Target, a YolD-like family protein from Priestia: MKKWRPFATMPEQYIGLKEMINKQSEVAQPVLTEEQMEQMNFTLIEALHTNKQVYLTYYKRGQCITETGCIQFVDSLGELFVFIDDVFELKNKMRLSELIDVRFV

Starting antibody Fv, with VH and VL each numbered sequentially: VH: QVQLVQSGAEVKKPGASVKVSCKAFGYNFRISATHWVRQAPGQGLEWVGWIISYTGKTNYAQKFQGRVTMTRDTSISTAYMELSRLRSDDTAVYYCARLGVIDEDGDIWGQGTMVTVSS VL: DIQMTQSPSSVSASVGDRVTIACRASESIRTYLNWYQQRPGKAPQLLIYAADKLLSGVPSRFSGSGSGTDFTLTINSLQPEDFATYYCQQSQSTSLTFGGGTKLEIK

Modelled complex:
């Protein structure tokens, strides 16, 4: 069972509790089919060139996390990509191997 | 090995059209986009437009709207740029490139195609 | 289209010098800014993407900084092979634009 965003509304003073809850609800990293990977690659390239907002779903610390943002660059040599999140306009450098899904907003 | 190979130099008269080809080798052309960039002699780089191979969607610089057409043939991994109603200030080297994505060979640029427009 | 203004248009410097090249966008491009090097007679080559990310294999004497409208490329300890023209390029818009270029001449 995939979890959408874990516990985003929890107060910061409960960070230790949040980490313990997340460990109890950890999921295995999803395995994508070749067709799913190909479709994700097409969407990534279109998003890169059209600058349209996307929902990015990636695997981190036993959880699937979804964020919104814009794709800035793809570095296949480093197996990385860069996106700018919508909330703070921060650059995020992420591994392509951890990307699960990309879809347009 | 990854590369882009362009068609040869062209000499044209004002008012004519030119079509430059750009064949891709060594990467999945179908899931990529191809940009066209030109450079007049002694001048800087000027972006002309891009085409997304999968959809055929294009985007052109405002300066070239109505005069440029970009197409591709995914069966032969080839992108094309056609520029019509040529004038002398269209004289330039025209590059095709894969931008925004890099691999072990770095960014990918064609060798350039010289287009000379003279009466 | 987003206009990109580079300065200076040319610079002469000696081996070992520090050189700084500026690029200004007509509107915010956040960090959608790339730097290219073009040696005489060659196609351009990417050096820096996302304003400050150095492409693998590019010497560490190159660095980029900036966000919003103002960006810089810095070359520390200039080497003879750095003789080239440098271009900034924005990708904030779907219609890309390049700066006018900065020609770096080695004394």
């Amino acid at each position: 069972m995939k979890k959408w965003r874990p516990f985003a509304t929890m107060p910061e003073q409960y960070i230790g509790l949040k980490e313990m809850i997340n460990k109890q609800s950890e999921v295995a990293q999803p395995v994508l089919t070749e067709e799913q990977m190909e479709q994700m690659n097409f969407t990534l390239i279109e998003a890169l060139h059209t600058n349209k907002q996307v929902y990015l779903t990636y695997y981190k610390r036993g959880q699937c996390i979804t964020e919104t943002g814009c794709i800035q660059f793809v570095d296949s040599l480093g197996e990385l990509f860069v996106f700018i999140d919508d909330v703070f306009e921060l650059k995020n450098k992420m591994r392509l191997s951890e990307l699960i899904d990309v879809r347009f907003v | 090995q990854v590369q882009l190979v362009q068609s040869g130099a062209e000499v044209k008269k004002p008012g004519a059209s030119v079509k430059v080809s750009c064949k891709a080798f060594g990467y999945n052309f179908r899931i990529s986009a191809t940009h066209w960039v030109r450079q007049a002699p002694g001048q800087g780089l000027e972006w002309v437009g891009w085409i997304i191979s999968y959809t055929g969607k294009t985007n052109y610089a405002q300066k070239f709207q109505g005069r440029v057409t970009m197409t591709r043939d995914t069966s032969i991994s080839t992108a094309y740029m056609e520029l019509s109603r040529l004038r002398s200030d269209d004289t330039a080297v025209y590059y095709c490139a894969r931008l925004g994505v890099i691999d072990e060979d770095g960014d990918i640029w064609g060798q350039g195609t010289m287009v000379t427009v003279s009466s | 289209d987003i206009q990109m203004t580079q300065s200076p248009s040319s610079v002469s410097a000696s081996v070992g010098d520090r050189v700084t090249i500026a690029c200004r966008a007509s509107e915010s491009i956040r960090t959608y800014l790339n730097w290219y090097q073009q040696r005489p007679g060659k196609a351009p080559q990417l050096l820096i993407y996302a304003a400050d990310k150095l492409l693998s294999g590019v010497p560490s004497r190159f660095s980029g900084s900036g966000s919003g409208t103002d960006f810089t490329l810095t070359i520390n300890s200039l080497q003879p092979e750095d003789f080239a023209t440098y271009y900034c390029q924005q990708s904030q818009s779907t219609s890309l634009t390049f700066g006018g270029g900065t020609k770096l001449e080695i004394k």

All structures here are computed, and every outcome is a prediction drawn from a modelled interface, not a measurement.

## Candidate 1

What does VH Y54M/VL R30W, in CDR-H2 and CDR-L1, do to the starting design?

Result: Predicted binding is much weaker. Originally, VH Y54 rests against target F42, and VL R30 grazes target C70, I84 and E89. The candidate cannot be placed reliably on the target, so its contacts are unknown. Losing a ring beside F42 or adding a bulky tryptophan could be responsible. The starting design remains the baseline.

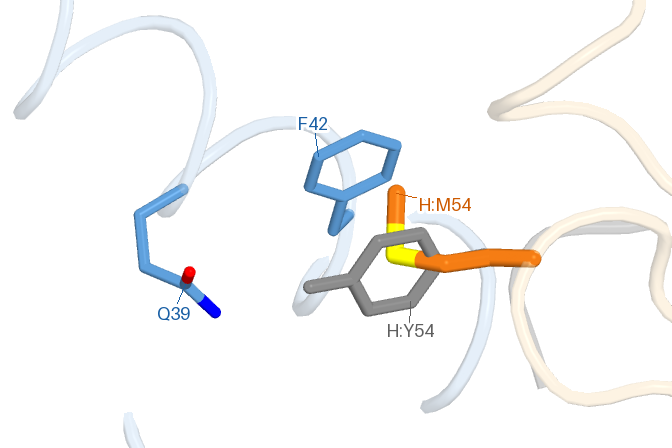
VH Y54M laid onto the earlier pose near target Q39 and F42, with the old side chain gray, the new one orange and target residues blue. The close-ups each come from a single predicted structure, whose polar contacts are dashed; some don't hold up in repeat predictions, and the text doesn't count them.

## Candidate 2

How does replacing two CDR tyrosines, VH Y54H/VL Y32F, fare?

Result: It comes out far ahead in the prediction and becomes the baseline. VH H54 still lies against target F42, and VL F32 against target Q72 and I84. Both changes keep a flat ring while trimming the side chain, which may improve the fit, but the unchanged partners do not reveal which change matters.

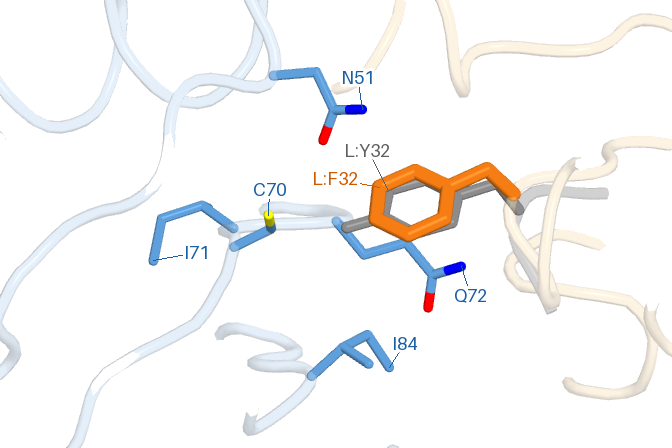
VL Y32F beside target N51, Q72 and I84.

## Candidate 3

What follows from VH H54L/K57Q, both in CDR-H2?

Result: The modelled interaction gets much weaker, and no dependable pose emerges. In the baseline, VH H54 meets target F42, while VH K57 forms a salt bridge with target E46 despite the like charge of nearby target K52. The changes remove both the ring and the positive charge, and either loss could matter.

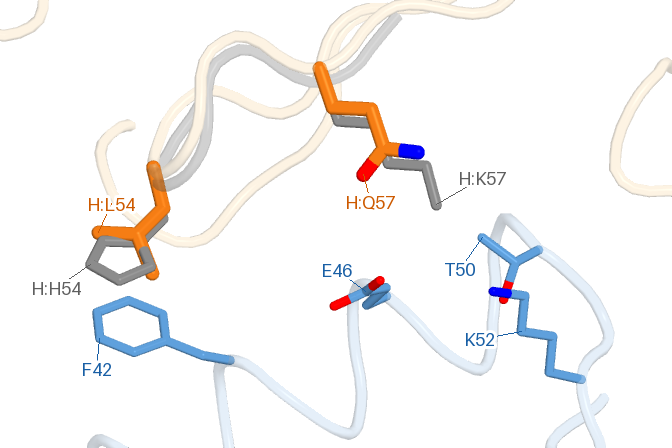
VH H54L/K57Q superimposed on the earlier pose, with target F42, E46 and K52.

## Candidate 4

Does VH I31A/H54Y, spanning CDR-H1 and CDR-H2, help or hurt?

Result: The candidate is inferior by the score. VH I31 covers N41 and F42 on the target helix, whereas alanine reaches only F42. VH Y54 retains its contact with F42, and VH R30 gains one. Thinner coverage of the helix is a plausible cost, though it cannot be separated from the return to tyrosine.

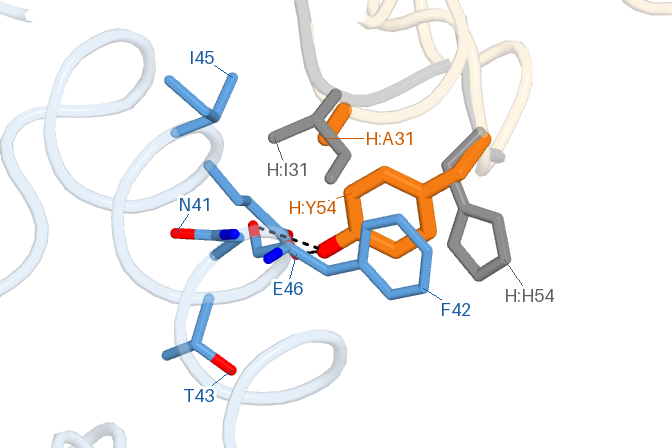
VH I31A/H54Y near target N41 and F42.

## Candidate 5

How does VH R30I/I31V, within CDR-H1, compare with the baseline?

Result: Predicted binding is weaker. VH position 30 trades a salt bridge with target E38 for nonpolar contact with target F42. VH V31 touches target N41 and F42 as isoleucine does, with one carbon fewer. Because the changes come together, the loss cannot be pinned on the salt bridge.

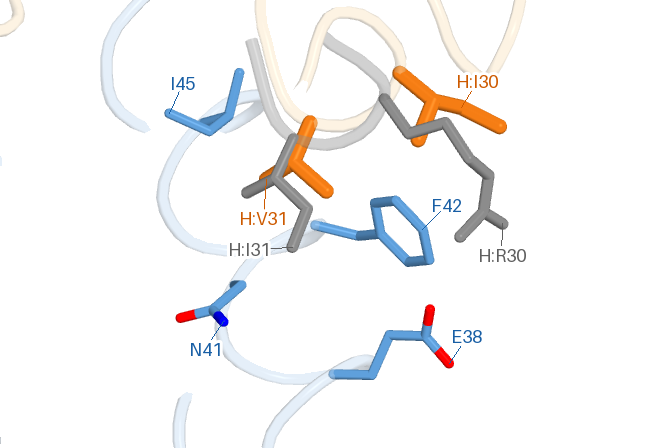
VH R30I/I31V with target E38, N41 and F42.

## Candidate 6

What is the effect of VH I31P/I102R, in CDR-H1 and CDR-H3?

Result: The pair is predicted to be damaging. VH P31 stays against target N41 and F42. VH R102 preserves the backbone hydrogen bonds to target V74 and S76 and the packing against F73 and D75, and adds a salt bridge with D75. These contacts do not explain the loss, although proline might constrain its loop unfavorably.

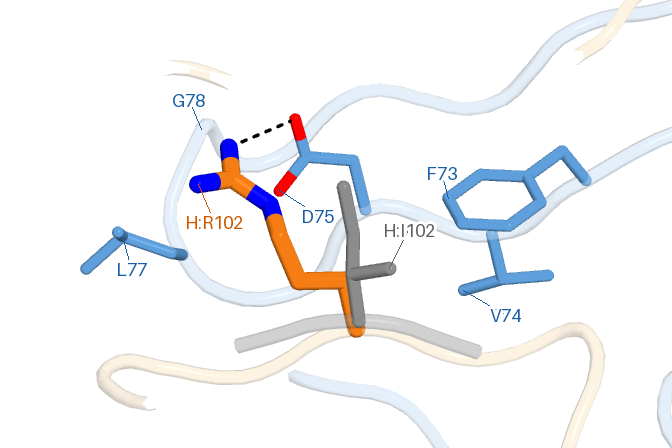
VH I102R beside target F73, V74 and D75.

## Candidate 7

What happens when VL T94S removes a methyl group from CDR-L3?

Result: The modelled interaction gets stronger, and the change joins the baseline. Both threonine and serine sit against target T50. This lone change earns the credit, perhaps because an unbranched side chain fits more easily at the end of the target helix.

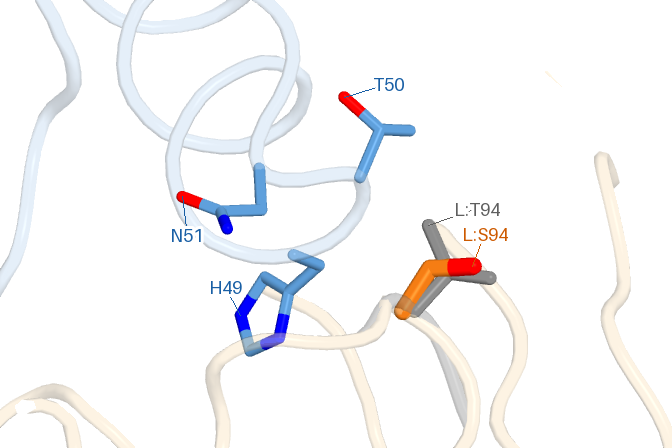
VL T94S next to target H49, T50 and N51.

## Candidate 8

Where does VH G100D/I102L, in CDR-H3, leave the design?

Result: It comes out behind in the prediction. VH D100 touches target H49 but lacks glycine's backbone hydrogen bond to target V74. VH L102 keeps target F73 and V74 while losing D75 and S76, and VH W50 parts from target T50. Poorer backbone pairing between loop and target strand is a likely cause, to which either change may contribute.

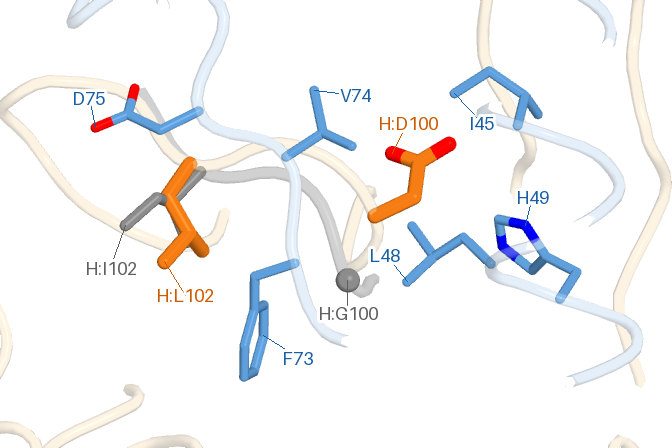
VH G100D/I102L among target H49, F73, V74 and D75.

## Candidate 9

What do phenylalanines in CDR-H2 and CDR-L3, VH H54F/VL Q92F, bring?

Result: This candidate is far inferior by the score. VH F54 still meets target F42, and VL F92 keeps the hydrogen bond to target N51, which uses the binder's backbone. VL R30 loses touch with target E89, but the contacts hardly account for so large a drop.

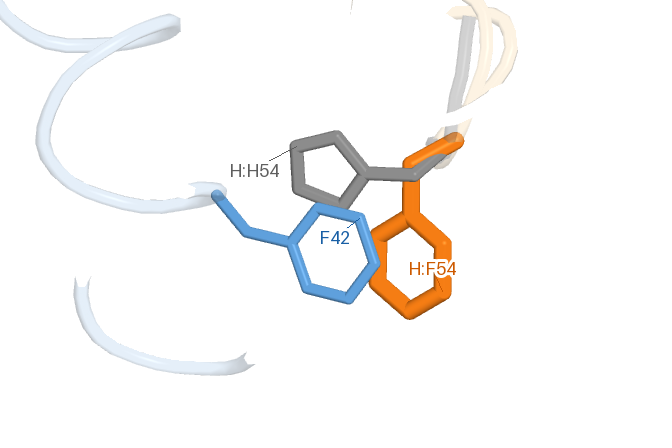
VH H54F with target F42.

## Candidate 10

How does CDR-L1 respond to VL R30K/F32R?

Result: The pair is predicted to be tolerated, with binding about level, and the baseline stays. VL K30 contacts target E89 as arginine does. VL R32 retains packing against target Q72, gives it up at N51 and I84, and hydrogen-bonds to N51 and the I71 backbone. VL T31 loses a hydrogen bond to Q72. The gains and losses may roughly cancel.

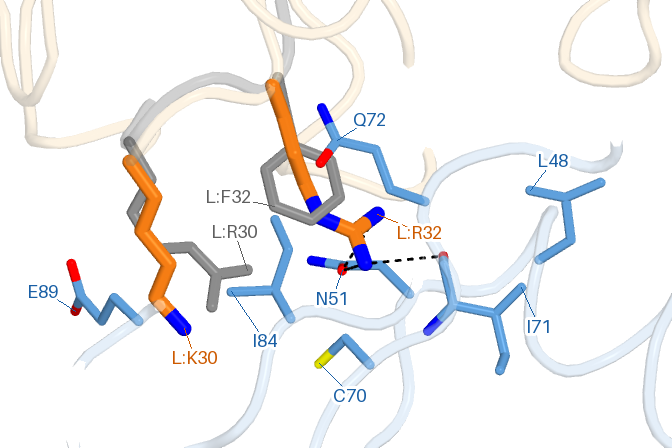
VL R30K/F32R near target N51, I71, Q72 and E89.

## Candidate 11

What comes of VH K57Y/VL S91A, in CDR-H2 and CDR-L3?

Result: The modelled interaction gets weaker. VH Y57 forfeits the salt bridge to target E46 and finds no lasting partner, while VH V101 slips away from target V74. VL position 91 only brushes target N51 with either residue. The lost charge pair is the likelier cause, though it is not tested alone.

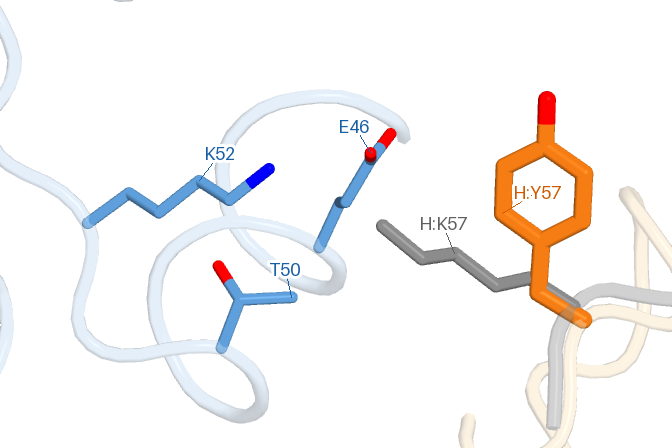
VH K57Y with target E46, T50 and K52.

## Candidate 12

With VL S94 in place, what does restoring the tyrosines through VH H54Y/VL F32Y do?

Result: Predicted binding is weaker. VH Y54 remains against target F42. VL Y32 keeps phenylalanine's packing partners and adds a hydrogen bond to target N51, while VL R30 loses target E89. As in candidate 2, the smaller rings are favored as a pair. An added hydrogen bond may not repay the cost of taking a hydroxyl out of water.

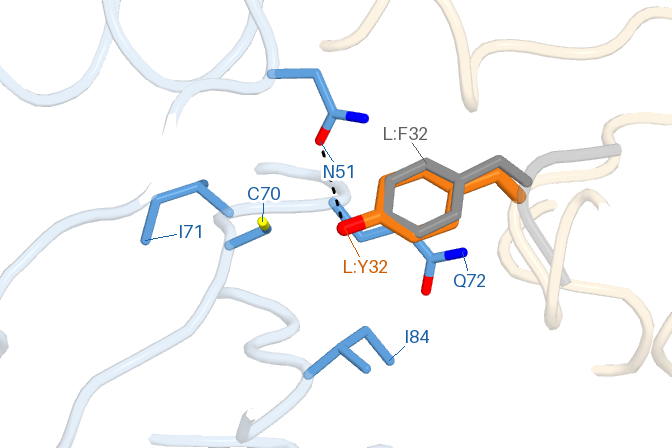
VL F32Y beside target N51, Q72 and I84.

## Candidate 13

How does the single CDR-H3 change VH G100I fare?

Result: It is predicted to be severely damaging. Isoleucine reaches target L48 and H49, but the backbone hydrogen bond to target V74 disappears. Packing is also lost between VH V101 and target V74, VH I102 and target D75, and VL R30 and target E89. The same bond is missing with aspartate in candidate 8, suggesting that a side chain here crowds the loop out of position.

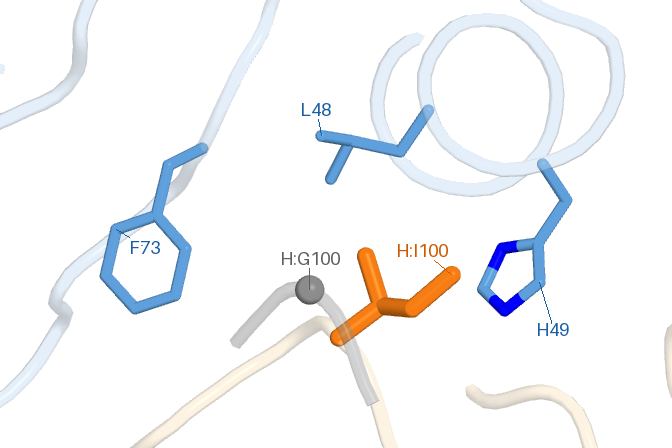
VH G100I near target L48, H49 and F73.

## Candidate 14

What happens with VH R30H/VL Y49L, in CDR-H1 and the VL framework?

Result: The pair is predicted to be advantageous and becomes the baseline. VH H30 exchanges the salt bridge with target E38 for contact with F42. VL L49 keeps tyrosine's contact with target F73, which VL K53 now joins and VL L46 leaves. VH V101 and E104 lose target V74 and L77, respectively.

A ring may suit F42, or leucine may allow a better fit around F73; neither change is isolated. Candidate 5 makes a similar trade at VH position 30 with the opposite outcome, so that trade alone does not settle the result.

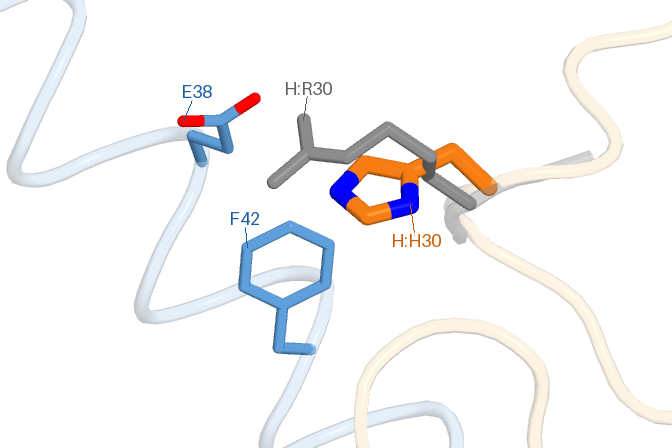
VH R30H with target E38 and F42.

## Candidate 15

What is the outcome of VH W50R/R98N, in CDR-H2 and CDR-H3?

Result: The candidate comes out far behind in the prediction. VH W50 presses against target H49 and T50, which arginine only skims. VH N98 loses a marginal contact with target S76, and VH E104 regains target L77. Removing tryptophan's broad ring probably costs most, although VH R98 could also support the shape of its loop.

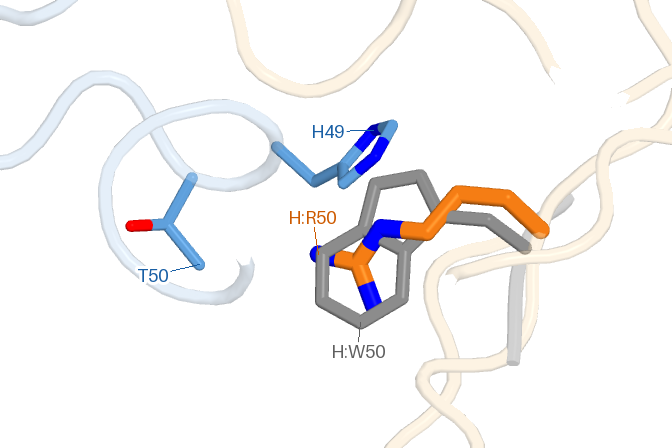
VH W50R beside target H49 and T50.

## Candidate 16

What does VH I102H do on its own in CDR-H3?

Result: It is inferior by the score. Histidine maintains the backbone hydrogen bonds to target V74 and S76 and adds contact with F73. VH E104 picks up target L77, while VL F32 loses target N51. The contacts offer no clear explanation, but branching near the backbone may help isoleucine hold a strand-like shape.

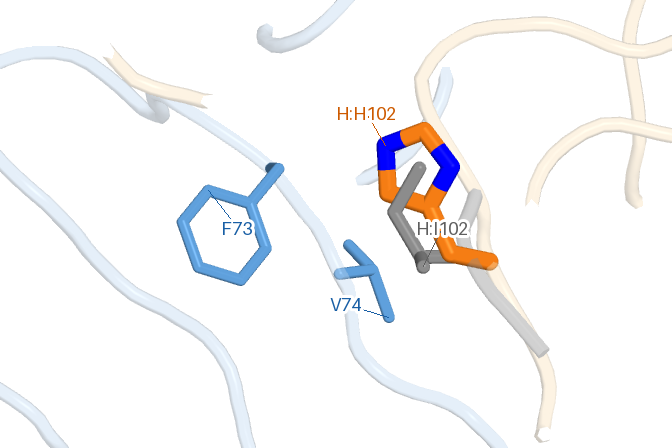
VH I102H near target F73 and V74.

## What the predictions favor

The best design is candidate 14, carrying VH R30H/Y54H and VL Y32F/Y49L/T94S. Its modelled interface is confident, and its predicted binding is much stronger than that of the start.

Final sequence: VH: QVQLVQSGAEVKKPGASVKVSCKAFGYNFHISATHWVRQAPGQGLEWVGWIISHTGKTNYAQKFQGRVTMTRDTSISTAYMELSRLRSDDTAVYYCARLGVIDEDGDIWGQGTMVTVSS VL: DIQMTQSPSSVSASVGDRVTIACRASESIRTFLNWYQQRPGKAPQLLILAADKLLSGVPSRFSGSGSGTDFTLTINSLQPEDFATYYCQQSQSSSLTFGGGTKLEIK

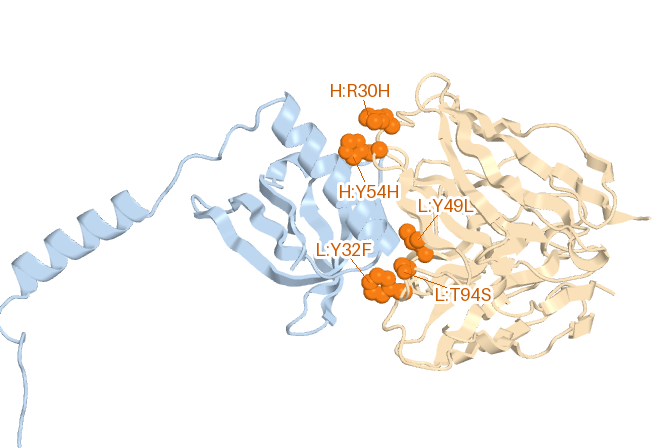
The final complex, with the target pale blue, the binder pale orange and side chains that differ from the start as orange spheres.

Along the target helix, the predictions favor VH H30, I31 and H54 around target F42, a positive VH K57 opposite target E46, and the broad ring of VH W50 over target H49 and T50. VH A33 and H35 also meet H49. Beside T50, the small VL S94 is preferred to threonine.

Along the target strands, they favor backbone pairing with target V74 and neighboring S76, supplied by glycine at VH 100 and isoleucine at VH 102. Nonpolar VL F32 covers target Q72 and I84, though arginine is tolerated there alongside VL R30K, and VL L49 meets target F73. Polar links join VL T31, D52 and Q92 to target Q72, K91 and N51, respectively.

The predictions argue against adding bulk at VH 100 or replacing VH I102. Less directly, since the evidence comes from paired changes, they discourage shrinking VH I31 or replacing VH W50, H54 or K57. An extra salt bridge or hydrogen bond does not by itself ensure stronger predicted binding.